Target, from human regulator of telomere elongation helicase 1: SMGKQGQHAVSAYLADARRALGSAGCSQLLAALTAYKQDDDLDKVLAVLAALTTAKPEDFPLLHRFSMFVRPHHKQRFSQTCTDLTGRPYPGMEPPG

Starting binder, a 94-residue minibinder: NFFLKFLSKAFNGIFSEEEFSLLVQAINFLVDKIFDFIDEDEEIDEEEILKIILKFMKKFMGEITDKEEKFIRILIINAIKKEMKKRKKKKKKQ

The two are predicted to dock like this:
Amino acid sequence: SMGKQGQHAVSAYLADARRALGSAGCSQLLAALTAYKQDDDLDKVLAVLAALTTAKPEDFPLLHRFSMFVRPHHKQRFSQTCTDLTGRPYPGMEPPG
Amino acid sequence: NFFLKFLSKAFNGIFSEEEFSLLVQAINFLVDKIFDFIDEDEEIDEEEILKIILKFMKKFMGEITDKEEKFIRILIINAIKKEMKKRKKKKKKQ
């Protein structure tokens, strides 16, 4: 069965994303997630994340927490991109939370 | 999908078109995510999955009415059944 922490992390993330980004922003994020599952295109989802989560530093946790959806072969590129976008060190290769 | 468009029109007073689209996207994403955690040889407990997703949707939406909850339940059940059908098809190939 799915772990309790995994369920909580996904649930909290999407609720927080709706609250922070609004319905339109959250919809764009979900569309990017759906596309990523099908096309494995990290660059496309990173472009969406950069547009939605980096205008204000208070939204940087939404960028970092996205790592829970990133496939293993993309984790290093995701970490580097987060560092580049925020000017802050990414706290690791594992999903935060 | 004609079924989801029909439901959107029937329940327009409950959710706006934008909210309905977001709701469907979130439900489909969650169903996909939960099924990723279920091994191919595990038995699927539809009622447990419904309970998990409904709990999430209440957090995702905030306060919801009984009418909204009934509508959300229908969407979740439809998404679960679609994913179970896909999983059975995939299981036959393997």

The binder's second and third helices lie against a helical face of the target. Target L14, C26, L30, L33 and F69 offer a hydrophobic surface, bordered by the polar S11, R18, S23, S27 and K37. All structures and binding outcomes here are computed, and none comes from an experiment. Each variant carries replacements in the binder and is compared with the reference, the best design so far, initially the starting binder.

## Variant 1: D32W/K59V

This variant probably binds worse, by prediction. In the reference, binder D32 forms a salt bridge with target K37, and binder K59 rests against target S11. Both replacements trade charge for hydrophobicity beside polar partners. The variant has no reliable placement, so its new contacts are unknown.

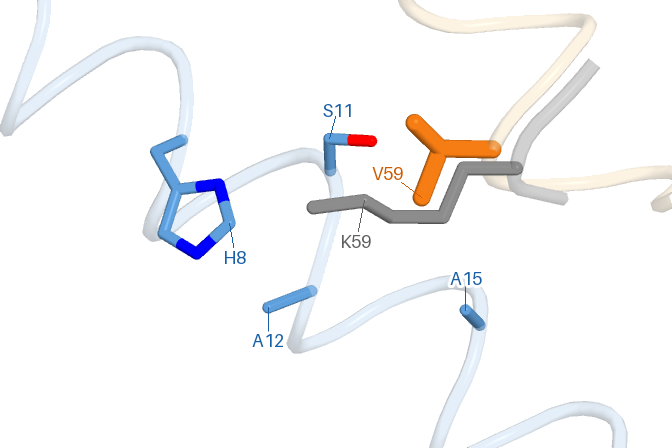
K59V near target H8, S11, A12 and A15, with the old side chain gray, the new one orange and target residues blue. Only one of the repeated predictions is pictured each time, with dashes for its possible hydrogen bonds; the text goes by what most predictions agree on, which may be fewer bonds.

## Variant 2: M61A

For M61A, predicted affinity falls. Binder M61 only grazes target R18, and the variant's position is uncertain. So marginal a contact does not explain the loss.

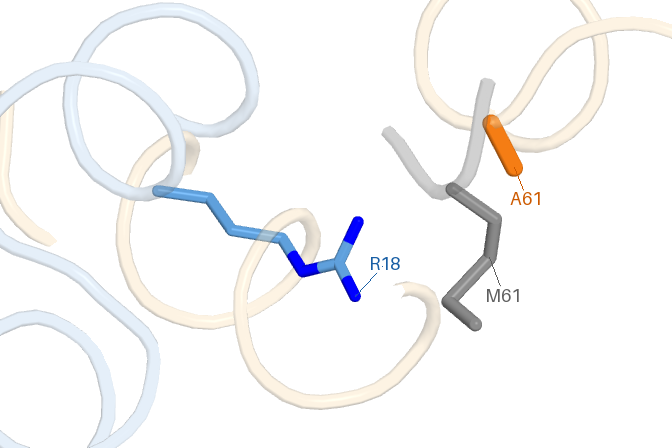
M61A beside target R18, overlaid on the reference pose.

## Variant 3: F60I/M61I

With F60I/M61I in the sequence, computed affinity is lower. Binder F60 covers target L14, R18 and C26, and its backbone hydrogen-bonds to R18. A smaller, branched isoleucine may cover this patch poorly, but no dependable pose emerges, and M61I could contribute.

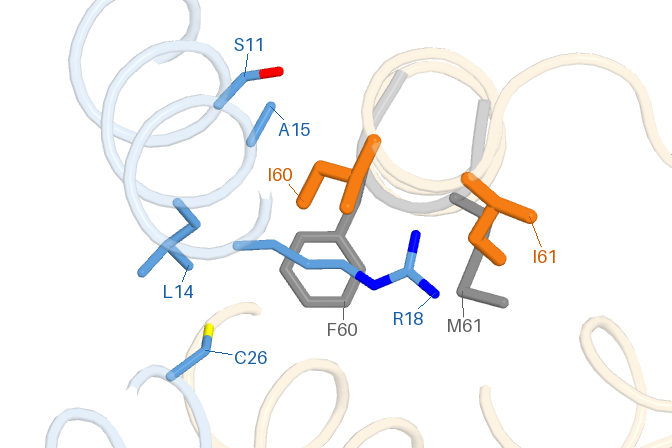
F60I/M61I with target L14, R18 and C26, overlaid on the reference pose.

## Variant 4: E19S/F29W

Introducing E19S/F29W is predicted to impair binding. Binder F29 nestles among target L14, L30, L33 and F69, while binder E19 just brushes target R18. Tryptophan may fit the hydrophobic patch less well, though the placement is unresolved and the replacements are not separated.

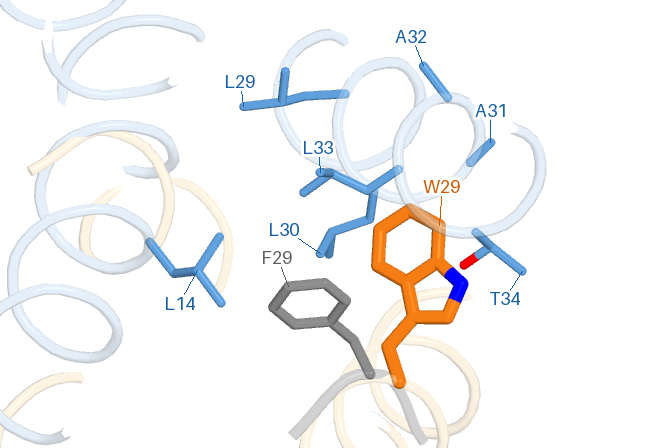
F29W near target L14, L30 and L33, overlaid on the reference pose.

## Variant 5: L22H/F29R

Swapping in L22H/F29R is expected to leave a weaker binder. Binder L22 lies against target R18, S23, C26 and S27. Histidine makes that position more polar, and arginine brings a charge to the hydrophobic surroundings of binder F29. Either could explain the loss, and the complex is not modelled with confidence.

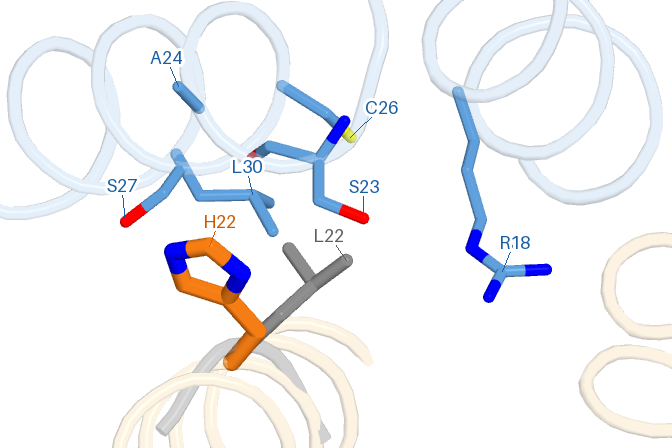
L22H near target R18, S23, C26 and S27, overlaid on the reference pose.

## Variant 6: E18L

The E18L variant is predicted to bind worse. Binder E18 touches target S23 and hydrogen-bonds to the backbone of target A24. A leucine side chain cannot make that bond, a plausible cost, although its actual contacts remain unknown.

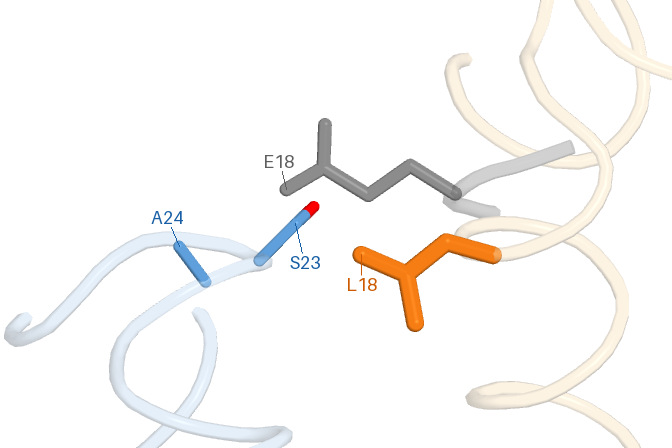
E18L with target S23 and A24, overlaid on the reference pose.

## Variant 7: K5N/D32S

For K5N/D32S, modelled affinity drops. Binder K5, in the first helix, has no lasting target contact, and serine at binder position 32 cannot keep the salt bridge to target K37. With no settled pose, the loss cannot be assigned to either.

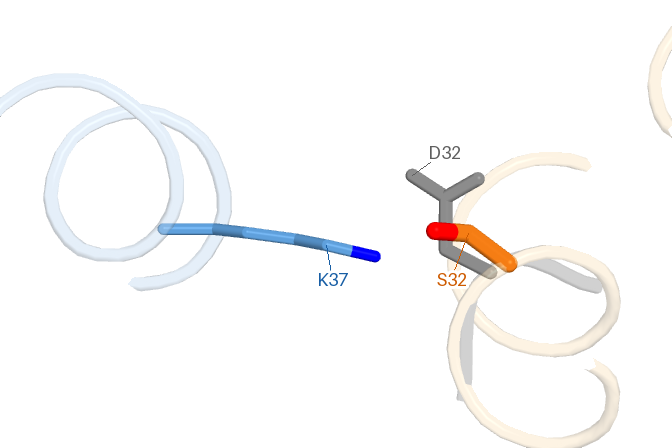
D32S beside target K37, overlaid on the reference pose.

## Variant 8: E18K/I34T/E42N/K59R

Once these replacements are in, predicted affinity is lower. E18K reverses the charge facing target S23 and A24, and K59R enlarges the basic group beside target S11. Binder I34 only skims target M2, and binder E42, in a loop, has no regular partner. The uncertain placement singles out no cause.

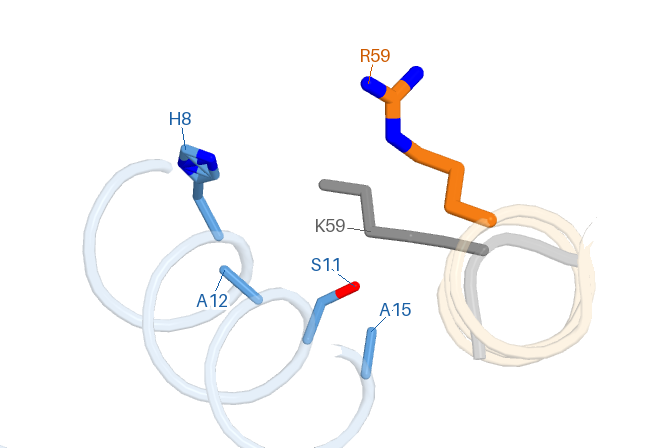
K59R near target H8, S11, A12 and A15, overlaid on the reference pose.

## Variant 9: E19R/F29Y/D32S/K59V

The computed verdict on this set is impaired binding. It puts a positive charge near target R18, adds a hydroxyl at the hydrophobic patch, removes the acid facing target K37 and shortens the side chain at target S11. Any of these might matter, and no trustworthy pose distinguishes them.

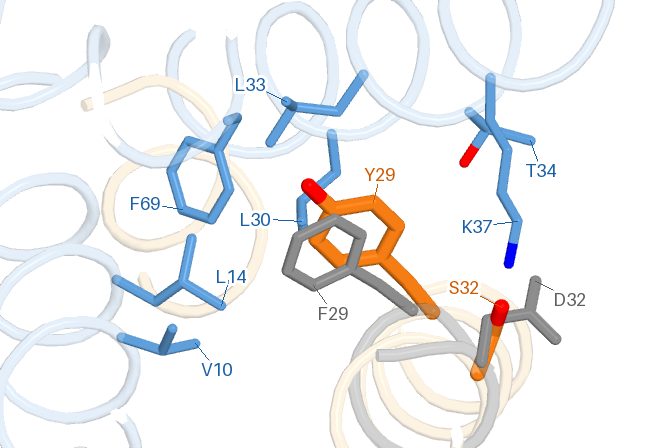
F29Y/D32S with target L14, L30, L33, K37 and F69, overlaid on the reference pose.

## Variant 10: D32E

Swapping in D32E gives a weaker binder in the prediction. Glutamate keeps the charge that pairs with target K37, yet the binder has no clear placement. The longer side chain may suit this spot less well, but the contacts do not establish why.

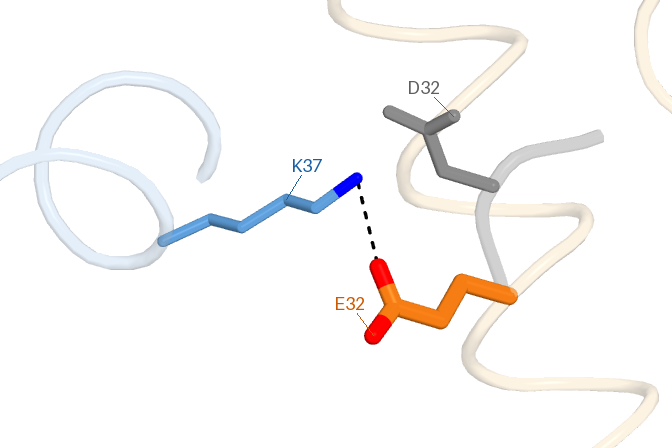
D32E beside target K37.

## Variant 11: F37Q

The F37Q variant probably binds better, according to the prediction. Binder F37, on the second helix, leans on target M2. Glutamine keeps that contact, reaches target S1 and hydrogen-bonds to the M2 backbone. An amide seems to suit this exposed chain end better than a ring that cannot make such a bond. F37Q joins the reference.

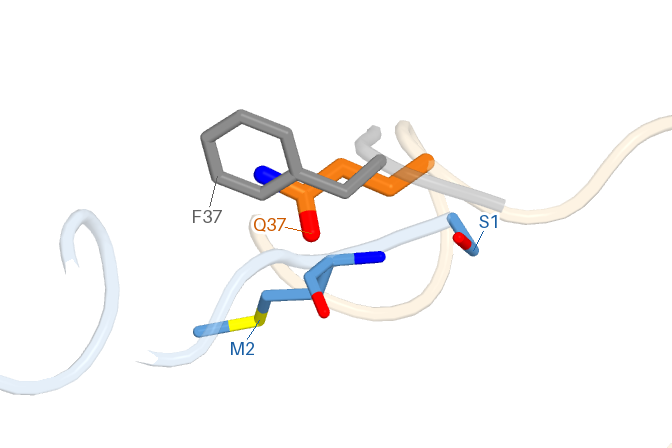
F37Q with target S1 and M2.

## Variant 12: D36E/F56L

For D36E/F56L, predicted affinity falls sharply. In the reference, binder D36 forms a salt bridge with target K37, and binder F56 sits against target S11. A longer acid could disturb the bridge, and leucine offers less surface, but the variant's contacts are undetermined.

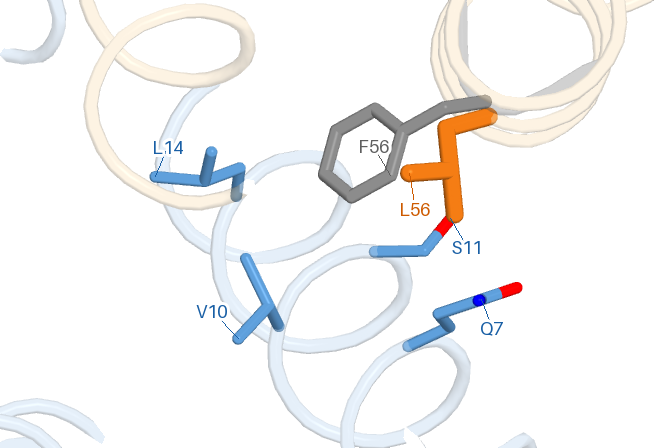
F56L near target Q7, V10, S11 and L14, overlaid on the reference pose.

## Variant 13: E18Y/Q25N/I52Y/K59V

With this set in place, computed affinity is much lower. Binder Q25 hydrogen-bonds to both the side chain and backbone of target S27, which the shorter asparagine may not reach. The reference's hydrogen bonds from binder E18 to target A24 and from binder K59 to target H8 are also at risk. I52Y adds bulk at a faint contact with target Q7. Without a reliable pose, these effects stay entangled.

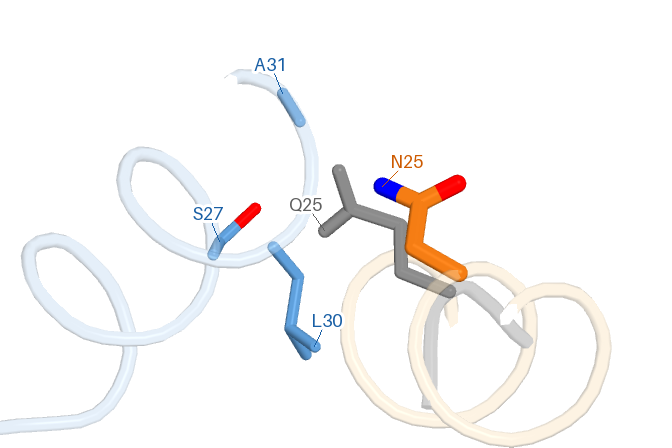
Q25N near target S27, L30 and A31, overlaid on the reference pose.

## Variant 14: K59H

Introducing K59H is predicted to impair binding severely. Binder K59 lies along target S11 and hydrogen-bonds to target H8. Histidine is shorter, stiffer and mostly uncharged, so it may preserve neither contact, though its placement is unclear.

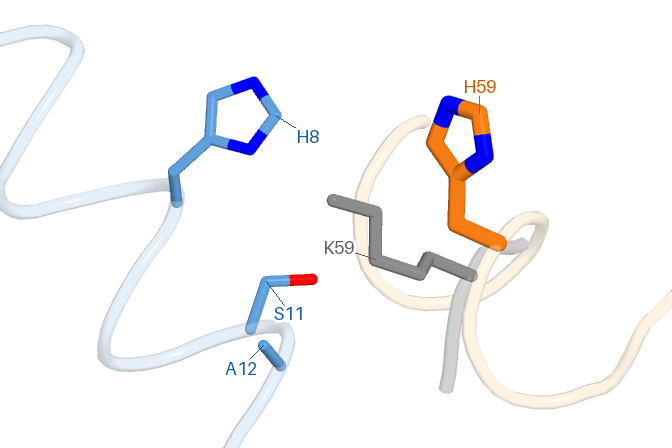
K59H near target H8, S11 and A12, overlaid on the reference pose.

## Variant 15: K33Y/F56L

Swapping in K33Y/F56L yields a much stronger binder, as modelled. Binder K33 scarcely reaches target V10, whereas the tyrosine lies against both V10 and Q7. Binder L56 keeps target S11 and adds Q7. Binder I34 also meets Q7, while binder Q37 loses its packing against target M2.

The gain plausibly comes from closer packing around target Q7. F56L also appears in variant 12, so its partner replacement evidently matters, but neither replacement here is tested alone. Both enter the reference.

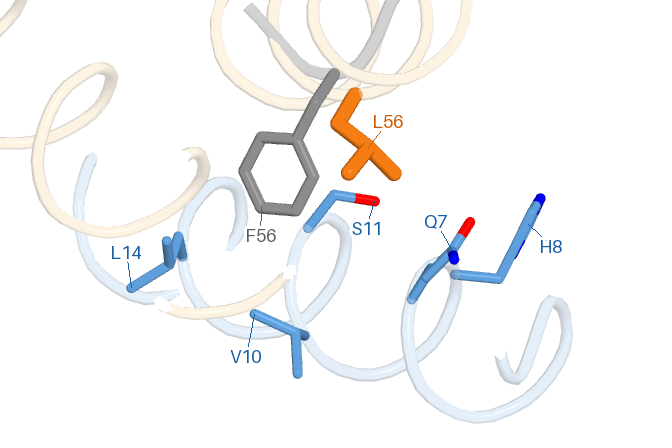
F56L with target Q7, H8, V10, S11 and L14.

## Variant 16: D32S/I34V/K55P/K92A

This variant is predicted to bind better. Binder S32 gives up the salt bridge and only brushes target K37, while binder V34 stays against target Q7. Binder positions 55 and 92 have no persistent target contact before or after. Elsewhere, binder F29 gains target K37, and binder L56 gains target H8 and a backbone hydrogen bond to S11. Binder E18 loses its bond to target A24.

Proline may reshape the third helix next to L56, but no replacement can be credited individually. D32S, also present in variants 7 and 9, is tolerated in this setting. The whole set is carried forward.

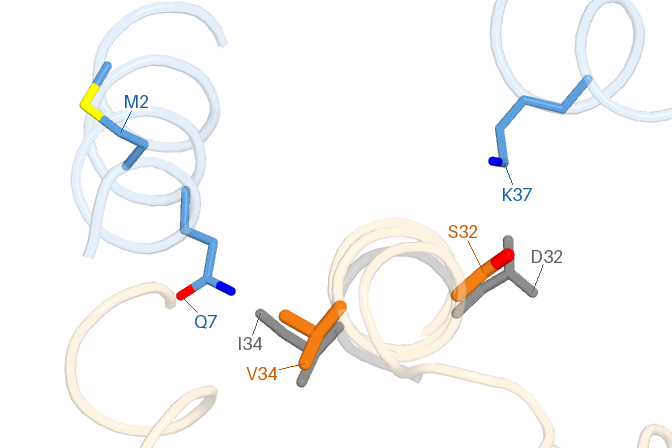
I34V/D32S with target M2, Q7 and K37.

## The resulting design

Variant 16 is the best design, with a confidently modelled interface and far better predicted binding than the starting binder. It carries D32S/K33Y/I34V/F37Q/K55P/F56L/K92A.

Final sequence: NFFLKFLSKAFNGIFSEEEFSLLVQAINFLVSYVFDQIDEDEEIDEEEILKIILPLMKKFMGEITDKEEKFIRILIINAIKKEMKKRKKKKAKQ

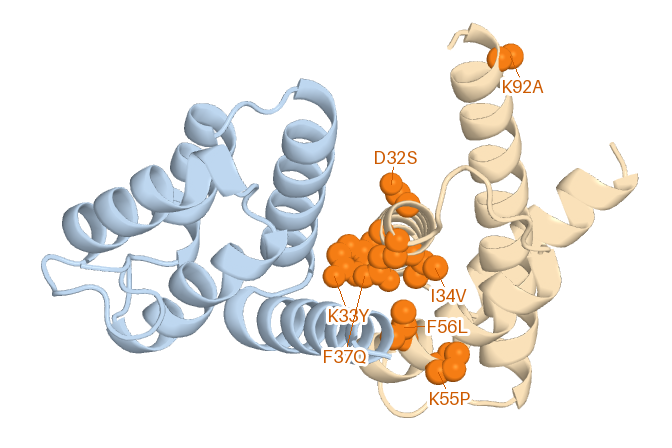
The final complex, with the target pale blue, the binder pale orange and side chains that differ from the start as orange spheres.

## What the target wants

The predictions favor a hydrophobic center: binder F29 against target L30, L33 and F69, binder F60 over target L14, A15, R18 and C26, and binder L22 beside target C26. They also favor close packing around target Q7, supplied by the aromatic Y33 and aliphatic V34 and L56 of the binder, whose Q37 now hydrogen-bonds to Q7.

Around this center, the favored binder keeps E18 at target S23, Q25 bonded to target S27, D36 paired with target K37, and K59 along target S11 and A12. An acid at binder position 32 is dispensable in the final context.

The clearest replacements to avoid, each predicted to hurt on its own, are E18L, D32E, M61A and especially K59H. Replacing binder L22, Q25, F29, D36 or F60 also looks risky, though that evidence comes only from combinations.